The surface that the binder covered was made mostly of loops, with short stretches of helix and strand, and it mixed lysines and arginines with aromatic and other nonpolar side chains. It belonged to NAC domain-containing protein 2-like isoform X1 from Macadamia integrifolia, and the sequence used may be just one domain of that protein. Every structure and every judgment of binding here came from computation, not measurement.

Target: MDRGKEVKVSIPDLPGVRFRPDDCEVLYFLKDKLLGRLELPPGLIQENIDPYIYDPMELPKGDGFKRDKKAFFFTNKKENQTTKDGFWGHTTTEHIFDHDHILGLKKELVFSWAIQNQIIKTNWVSHEYSISPAIFSDEERRSIGEKIESYVVCGIHYKFVDPYDMSDEE

Starting antibody Fv: VH: QVQLVQSGAEVKKPGASVKVSCKASGYTFTNADIQWVRQAPGQGLEWMGEIFIFLDDTEYTENFKDRVTMTRDTSTSTVYMELSSLRSEDTAVYYCARVFITDDYLGYADVWGQGTLVTVSS VL: DIQMTQSPSSLSASVGDRVTITCGASENIKDDLNWYQQKPGKAPKLLIYGADNLEDGVPSRFSGSGSGTDFTLTISSLQPEDFATYYCQNTGALPYTFGQGTKVEIK

This is the structural model for those sequences.
Amino acid sequence: MDRGKEVKVSIPDLPGVRFRPDDCEVLYFLKDKLLGRLELPPGLIQENIDPYIYDPMELPKGDGFKRDKKAFFFTNKKENQTTKDGFWGHTTTEHIFDHDHILGLKKELVFSWAIQNQIIKTNWVSHEYSISPAIFSDEERRSIGEKIESYVVCGIHYKFVDPYDMSDEE
Amino acid sequence: QVQLVQSGAEVKKPGASVKVSCKASGYTFTNADIQWVRQAPGQGLEWMGEIFIFLDDTEYTENFKDRVTMTRDTSTSTVYMELSSLRSEDTAVYYCARVFITDDYLGYADVWGQGTLVTVSS
Amino acid sequence: DIQMTQSPSSLSASVGDRVTITCGASENIKDDLNWYQQKPGKAPKLLIYGADNLEDGVPSRFSGSGSGTDFTLTISSLQPEDFATYYCQNTGALPYTFGQGTKVEIK
């Protein structure tokens, strides 16, 4: 991805084309959404569904999930990501840069079952993207308000775990 | 060892059906998907479709949509591909392949079955 | 469907030569492209995934590059065992179409 330019995202305009934005592209979608200028086809990034209250198998993921093997959601940050039968646990946070500037944060969350006092880690992963307020002008920050800090994008997928990738748990 | 072992060669008449099996071993069967690819004699590779093992769902190319069925049996870690209404142009080697998934990339075939020759002749 | 066009369809080269095979996609597929090697009578073998990631166990003389619609497989110093047909595969859009193949012959 060209980090030195405003990112022009490959948008799946044709049947079958996968929607797989990289980290910077996701954050620019969030920026454009907050500024009221997002130009994506409806439903590529779902709205009005909180992905964190669902067990992942029950989460409505949209028609594109089979094609993309990932589903994206606009939602608000929550302190607790507990579902009916489990929870999303935070593992790592990484900074996402465009050029020399922080564009935002990417958190990784992993779903675990919490049933009958047992915790069982699964392969369901969420990447949660938060945008840095610093990328907005003073006028833009005033216009958008508190949503800059609370509004996020989540990308949810099922991760294949190769035996080699599990070596440190054994 | 990750392996995909396919059923043996078959000879069929036009209008018949064939069911090819692909048995997986060496990994958790539901953690990866299986695609099917065929190759007619002297020709290139043709992607037929994919079965999403965890989701128990399928995606087929338009060419095969009305004639192909892919199924799985989790108790035996086996995928089946059934092609009906066979024609002479369906003569090909049929491959199953495991679809490997990472955080950054989906959809590459890292392990292939040995192939199954299906011959359709009158 | 996305059409994948490989060039050349065949080539002959000597041991030690640098060989370049190209693959053009009819639509932008970002870096969702794989390269496979197939020897006669054998199943295909993965070489490169995601345009430029070398699969484990594949010799470092193989490399991939490109994004969008234009992709390249390079063999930096051709070896006798590299006689094979090479295929690119689109995985940016369903169906996951293959190129028509490039046959590499050793002089």
């Amino acid at each position: 991805m060209d980090r030195g330019k405003e990112v022009k995202v490959s948008i799946p305009d044709l049947p079958g084309v996968r929607f797989r934005p990289d980290d910077c592209e996701v954050l620019y979608f969030l920026k454009d959404k907050l500024l009221g200028r997002l130009e994506l086809p409806p439903g590529l990034i779902q709205e009005n569904i909180d992905p964190y209250i669902y067990d992942p198998m029950e989460l409505p993921k949209g028609d594109g999930f089979k094609r993309d093997k990932k589903a994206f959601f606009f939602t608000n940050k929550k302190e607790n990501q507990t579902t009916k039968d489990g929870f999303w646990g935070h593992t790592t946070t990484e900074h996402i840069f465009d050029h020399d500037h922080i564009l935002g944060l990417k958190k990784e969350l992993v779903f675990s079952w919490a049933i009958q006092n047992q915790i069982i880690k699964t392969n369901w992963v969420s990447h949660e993207y938060s945008i840095s307020p610093a990328i907005f002008s003073d006028e833009e920050r005033r216009s958008i308000g508190e949503k800059i800090e609370s509004y996020v994008v989540c990308g949810i997928h099922y991760k294949f775990v190769d035996p080699y990738d599990m070596s440190d748990e054994e | 060892q990750v392996q995909l072992v396919q059923s043996g060669a078959e000879v069929k008449k036009p209008g018949a059906s064939v069911k090819v099996s692909c048995k997986a071993s060496g990994y958790t069967f539901t953690n990866a998907d299986i695609q099917w690819v065929r190759q007619a004699p002297g020709q290139g590779l043709e992607w037929m479709g994919e079965i999403f093992i965890f989701l128990d769902d399928t995606e087929y190319t338009e060419n095969f949509k009305d004639r192909v069925t892919m199924t799985r049996d989790t108790s035996t870690s086996t995928v089946y591909m059934e092609l009906s209404s066979l024609r002479s142009e369906d003569t090909a080697v049929y491959y199953c392949a495991r679809v490997f998934i990472t955080d950054d990339y989906l959809g590459y075939a890292d392990v292939w079955g040995q192939g199954t020759l299906v011959t359709v002749s009158s | 469907d996305i059409q994948m066009t490989q060039s050349p369809s065949s080539l002959s080269a000597s041991v030690g030569d640098r060989v370049t095979i190209t693959c053009g996609a009819s639509e932008n597929i970002k870096d969702d492209l794989n390269w496979y090697q197939q020897k006669p009578g054998k199943a295909p073998k993965l070489l490169i995934y995601g345009a430029d990631n070398l699969e484990d166990g594949v010799p470092s003389r193989f490399s991939g590059s490109g994004s969008g619609t234009d992709f390249t497989l390079t063999i930096s110093s051709l070896q006798p065992e590299d006689f094979a047909t090479y295929y690119c595969q689109n995985t940016g859009a369903l169906p996951y179409t293959f190129g028509q193949g490039t046959k590499v012959e050793i002089k």

Numbering runs sequentially along each chain. Binder residues are marked heavy or light, and all others belong to the target. Each mutant was built on, and compared with, the baseline, meaning the best design up to that point.

The first mutant combined D to E at heavy position 57 with K to F at light position 30. Heavy D57 had formed a salt bridge with K66, while light K30 had paired with E25, touched S10 and hydrogen-bonded to the R20 backbone. Predicted engagement was reduced relative to the baseline. No reliable pose emerged. Phenylalanine cannot supply lysine's polar contacts, though the longer acid may also have been responsible.

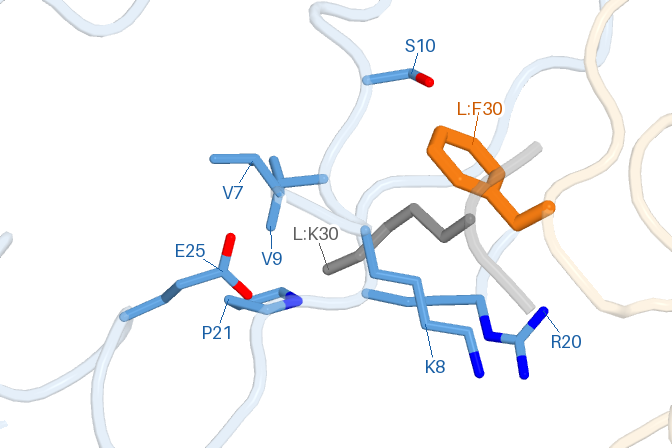
K to F at light position 30 near S10, R20 and E25, with the old side chain gray, the new one orange and the target's residues blue. In every panel, a dashed line is a polar contact in that particular model; the text counts only contacts that most of the models share.

Next came N to T at heavy position 31, L to V at heavy 55 and D to S at heavy 57. The asparagine had hydrogen-bonded to Y158 and touched F160, the leucine had rested on F65, and the aspartate had paired with K66. The predicted verdict was strongly unfavorable. The complex could not be modelled with confidence, perhaps because shorter reach and a lost charge weakened several attachments at once.

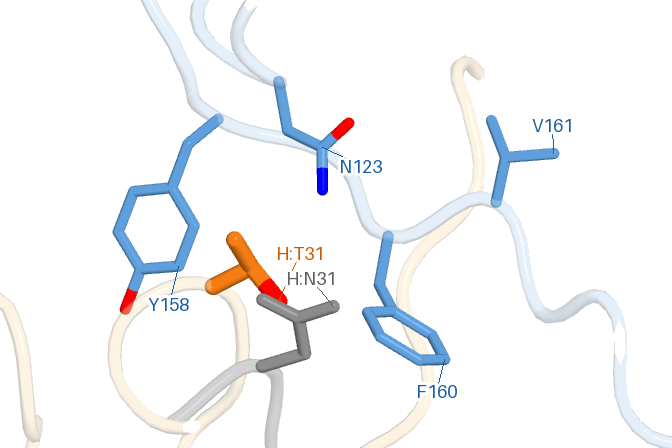
N to T at heavy position 31, with N123, Y158, F160 and V161.

In heavy CDR3, I to F at position 101 was paired with G to L at position 107. The isoleucine had only grazed Y158 and F160, and the glycine had grazed R18. This looked like an improvement in the model, and both mutations entered the baseline. Heavy F101 packed against K69 and F160, and heavy L107 against R18. Lysine and arginine have long hydrocarbon stems, so the added nonpolar bulk probably filled space beside them.

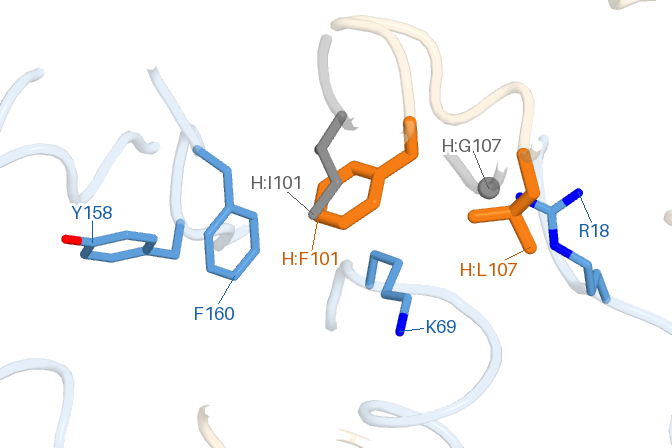
I to F at heavy position 101 and G to L at heavy 107, with R18, K69, Y158 and F160.

The light chain then received D to Q at position 31 and Y to Q at position 96. The aspartate had formed a salt bridge with R20, and the tyrosine had lain against R18. Computed engagement was comparable, so the baseline stood. Light Q31 only brushed R20, and light Q96 made no lasting contact. Either the old contacts were dispensable, or new heavy-chain packing on M57 and F160 compensated.

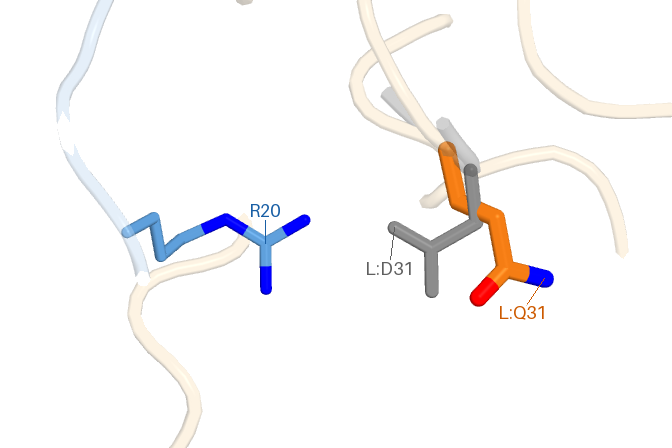
D to Q at light position 31, beside R20.

Another mutant carried D to E at heavy position 33, D to F at heavy 103 and G to H at light 92. Heavy D33 had paired with K69, heavy D103 had lightly touched K159, and light G92 had hydrogen-bonded to R18, backbone to backbone. The prediction was very unfavorable. With no dependable pose, the cause stayed open, although a side chain in place of glycine could have crowded that close backbone approach.

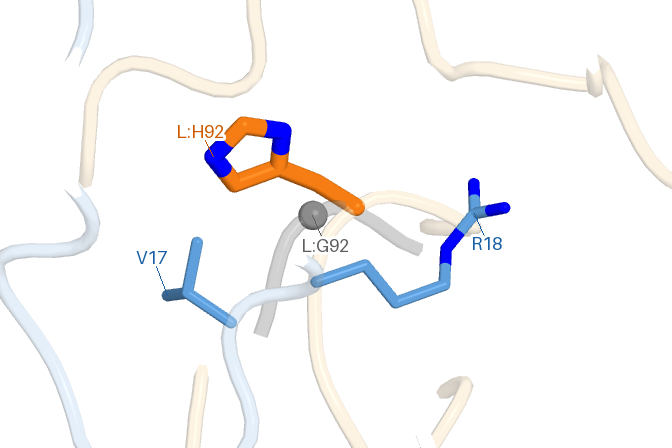
G to H at light position 92, with V17 and R18.

F to Y at heavy position 101 came with L to P at light position 94. The phenylalanine had packed on K69 and F160, while the leucine had touched R67 and bonded through its backbone to G16. In the model this was a wash, and neither was kept. Heavy Y101 retained only K69. Light P94, lacking a backbone NH, lost the G16 bond but still touched R67, suggesting that this bond was not essential by itself.

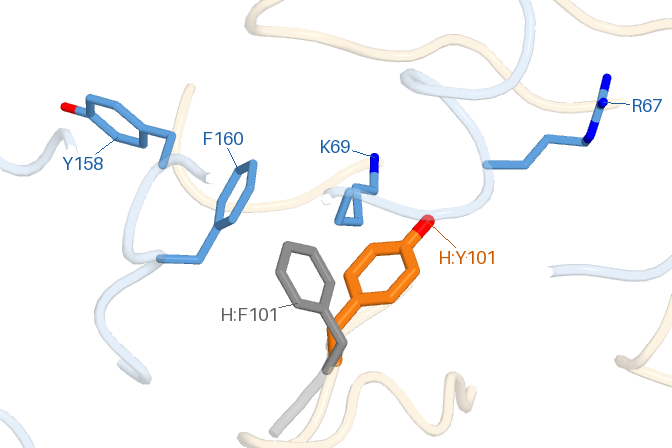
F to Y at heavy position 101, with R67, K69, Y158 and F160.

L to I at heavy position 55 was tried with D to N at light position 32. The leucine had lain against F65 and K66, and the aspartate had formed salt bridges with R18 and R20. Predicted engagement fell sharply. No trustworthy pose was found. Removing a charge shared between arginines was a plausible cause, but isoleucine's different branching could also have mattered.

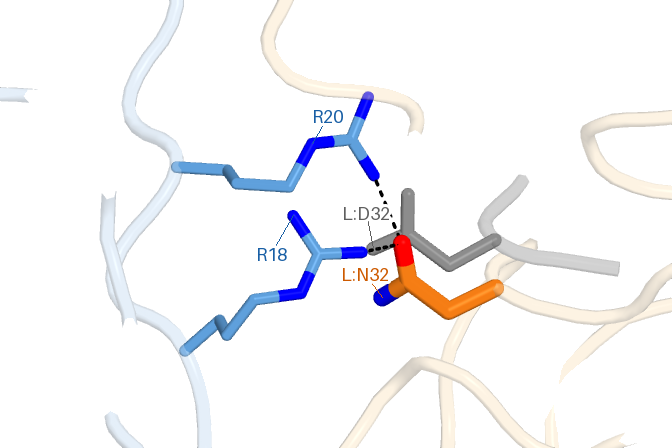
D to N at light position 32, with R18 and R20.

The following mutant had K to R at light position 30 and L to F at light 94. Besides contacting S10, E25 and the R20 backbone, the lysine had sat near R20's positive charge. The leucine had contacted G16 and R67. The computed verdict was favorable, and both were carried forward. Light R30 kept just the E25 salt bridge, and light F94 just the G16 backbone bond. Heavy E59 switched from K66 to R67, and light N28 reached P12. Relief of the repulsion near R20 may have helped.

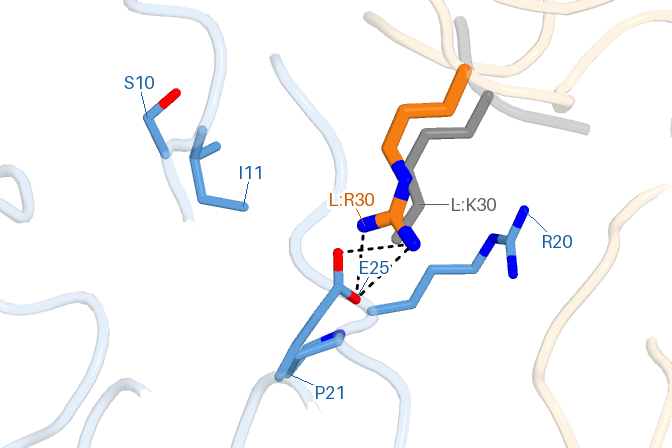
K to R at light position 30, with S10, R20 and E25.

The heavy chain next took F to L at position 54 and Y to G at position 105. The phenylalanine had packed on Y158 and F160. The tyrosine had touched R20, K69 and K70, with its backbone bonded to R18. The pair looked about even with the baseline in the prediction and was not adopted. Heavy L54 settled against M57, W124 and Y158, and heavy G105 preserved the backbone bond, so neither ring appeared indispensable.

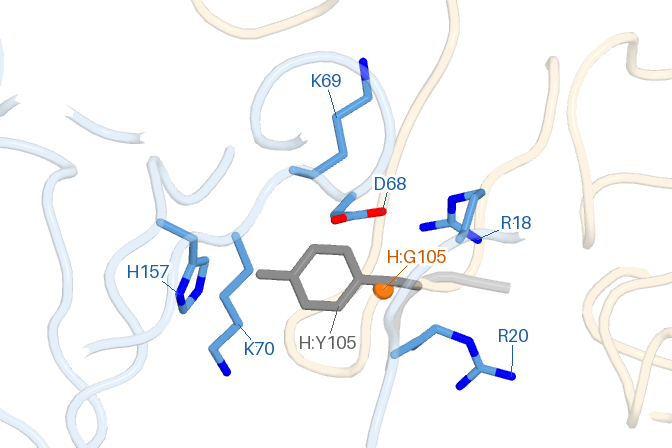
Y to G at heavy position 105, with R18, R20, K69 and K70.

Then came T to D at heavy position 58, D to N at heavy 110 and F to R at light 94. Heavy T58 and light F94 had made backbone hydrogen bonds to K66 and G16 respectively, while heavy D110 had no stable contact. Modelled engagement was greatly reduced. Those bonds survived, but the pose shifted and heavy L106 left R20. Light R94 lay against R67, making repulsion between like charges a likely contributor.

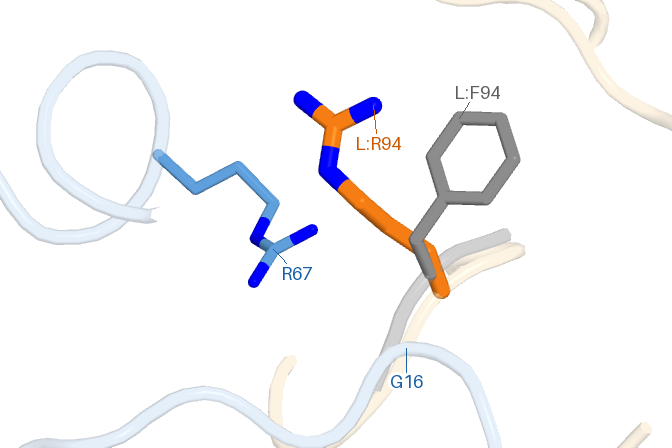
F to R at light position 94, with G16 and R67.

Aromatic residues were introduced by N to W at heavy position 31, D to W at light 31 and D to Y at light 32. The asparagine had touched F160, light D31 had paired with R20, and light D32 with R18 and R20. The predicted verdict was heavily unfavorable. In a shifted pose, heavy W31 met N123 and V161, light W31 found no steady partner, and light Y32 merely packed on R20. Backbone bonds from heavy CDR3 to both arginines also disappeared. Rings were apparently poor substitutes for the acids, though the heavy mutation may have shared the blame.

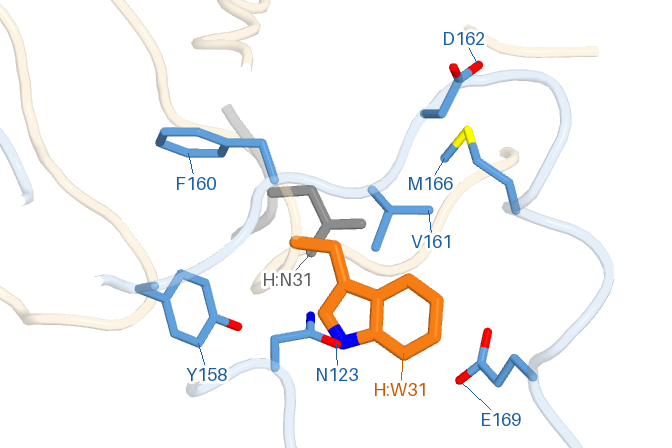
N to W at heavy position 31, with N123, Y158, F160 and V161.

F to L was then made at both heavy position 101 and light position 94. The heavy ring had packed on K69 and F160, while the light residue had bonded to the G16 backbone. This looked like a step backward in the model. The pose moved, and heavy L101 kept K69 but lost F160. Light L94 held G16 and touched R67, from which heavy E59 withdrew. Since tyrosine at heavy 101 had lost F160 without evident cost, that loss alone was an incomplete explanation.

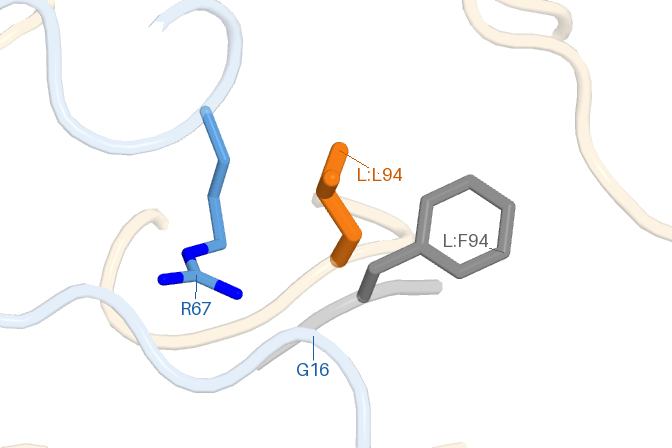
F to L at light position 94, with G16 and R67.

F to L at heavy position 54 and Y to G at heavy 105 returned, now with F to G at heavy 100. Heavy F54 had touched Y158 and F160, heavy Y105 had contacted R18, R20, K69 and K70, and heavy F100 had no steady partner. Predicted engagement improved, and all three joined the baseline. Heavy L54 touched M57, heavy G105 kept its R18 bond, and heavy G100 skimmed F160. Because the other two mutations had been neutral together, glycine at heavy 100 made the difference in this setting. Removing the ring perhaps let heavy N31 and A32 settle onto Y158 and F160, as they now did.

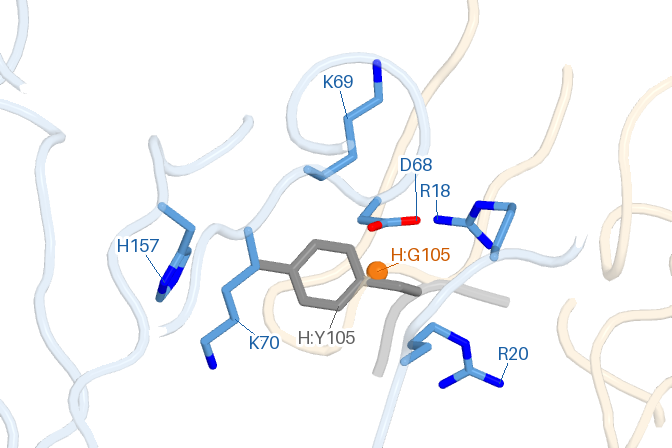
Y to G at heavy position 105, shown with R18, R20, K69 and K70.

T to I at heavy position 30 accompanied Y to I at light position 96. The threonine had made no lasting contact, and the tyrosine had packed on R18. The computed verdict was favorable, and both were retained. Heavy I30 only grazed Y158 and light I96 had no stable partner, so their own contacts explained little. The benefit may have been indirect, since light F94 now packed on R18 and heavy T58 regained its backbone bond to K66.

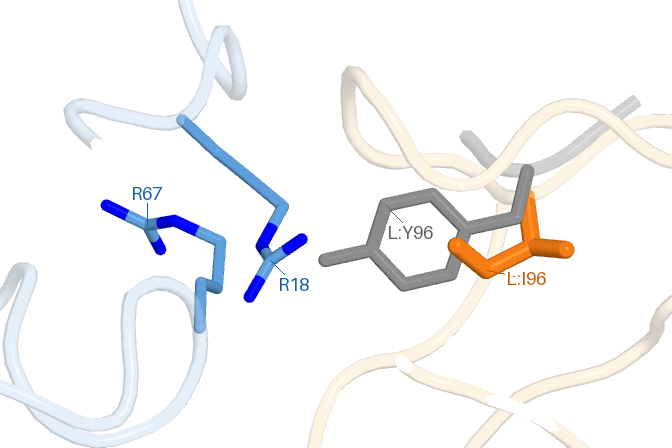
Y to I at light position 96, with R18 and R67.

D to T at heavy position 33 was combined with Y to L at heavy 108. The aspartate had formed a salt bridge with K69, and the tyrosine had brushed F160. The model made this a step down. Heavy T33 scarcely reached K69, and heavy L108 had no steady contact. Heavy E50 took up a salt bridge with K69, but heavy F52 and L55 slipped off K66, suggesting that the aspartate had helped position these loops.

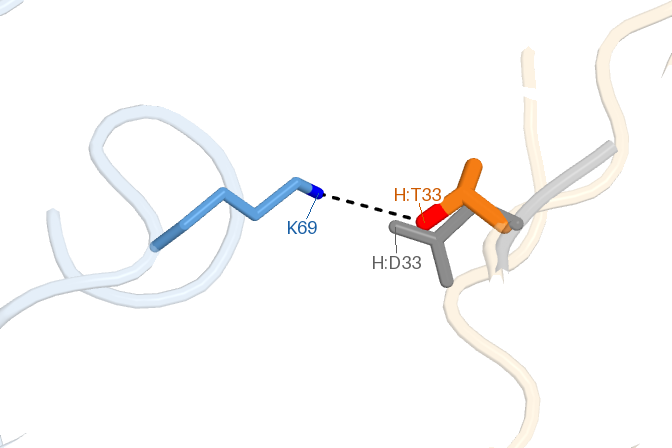
D to T at heavy position 33, beside K69.

L to A at heavy position 55 went with D to F at heavy 110. The leucine had packed on F65 and K66, while the aspartate had only skimmed F160. Expected engagement was lower than the baseline's. Neither new residue held a contact, and neighboring heavy L54 lost M57, W124 and Y158. Alanine was probably too small to support this nonpolar patch.

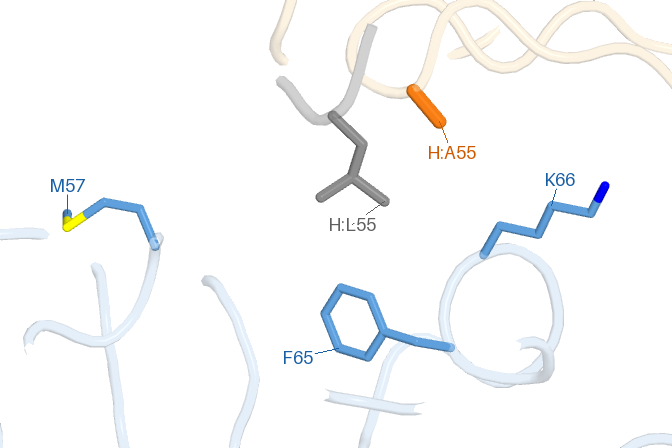
L to A at heavy position 55, with M57, F65 and K66.

L to E at heavy position 106 was paired with T to Q at light position 91. The leucine had packed on R20, and the threonine had made a backbone hydrogen bond to R18. The predicted verdict was unfavorable. Both replacements barely reached those arginines, and light F94 lost G16 and R18. The glutamate formed no salt bridge with R20, so an opposite charge apparently needed the right geometry to be useful.

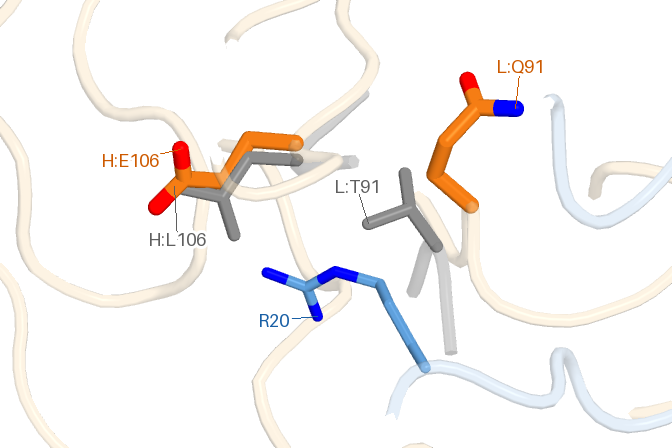
L to E at heavy position 106 and T to Q at light 91, with R20.

The best design overall carried heavy I30, L54, G100, F101, G105 and L107, with light R30, F94 and I96. It was predicted to bind far better than the start, with a confidently modelled interface.

Final design: VH: QVQLVQSGAEVKKPGASVKVSCKASGYTFINADIQWVRQAPGQGLEWMGEIFILLDDTEYTENFKDRVTMTRDTSTSTVYMELSSLRSEDTAVYYCARVGFTDDGLLYADVWGQGTLVTVSS VL: DIQMTQSPSSLSASVGDRVTITCGASENIRDDLNWYQQKPGKAPKLLIYGADNLEDGVPSRFSGSGSGTDFTLTISSLQPEDFATYYCQNTGAFPITFGQGTKVEIK

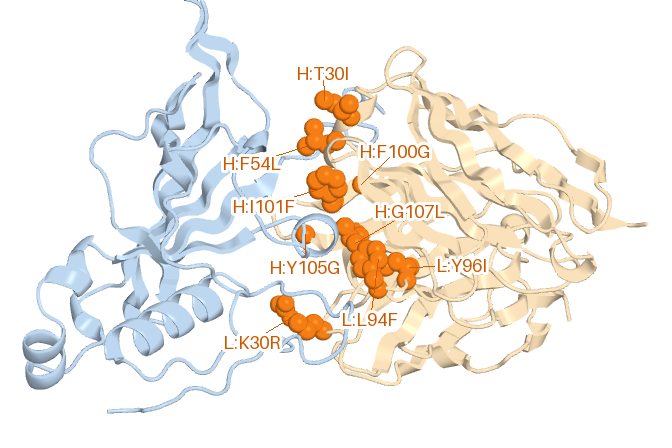
The whole final complex, with the target pale blue, the binder pale orange and side chains that differ from the start as orange spheres.

The predictions favored a binder that met this target's basic residues with well-placed acids: light D32 at R18 and R20, heavy D33 at K69, and heavy D57 and E59 around K66 and R67. Light D31 also paired with R20 but seemed more replaceable. They favored nonpolar packing along those same basic side chains, from heavy F101, L106 and L107 and light F94. Leucines suited heavy positions 54 and 55, over M57, F65, W124 and Y158, while heavy N31 and A32 covered Y158 and F160. Glycine was favored at heavy 100, and backbone bonds from heavy D104 and G105 and light T91 and G92 held the arginine loop.

The models argued against removing the charge at light 32 or heavy 33, replacing leucine at heavy 55 or 106, adding bulk at light 92, or putting a positive charge at light 94 beside R67. Each of these was tried alongside other mutations, so they remain inferences about predicted binding.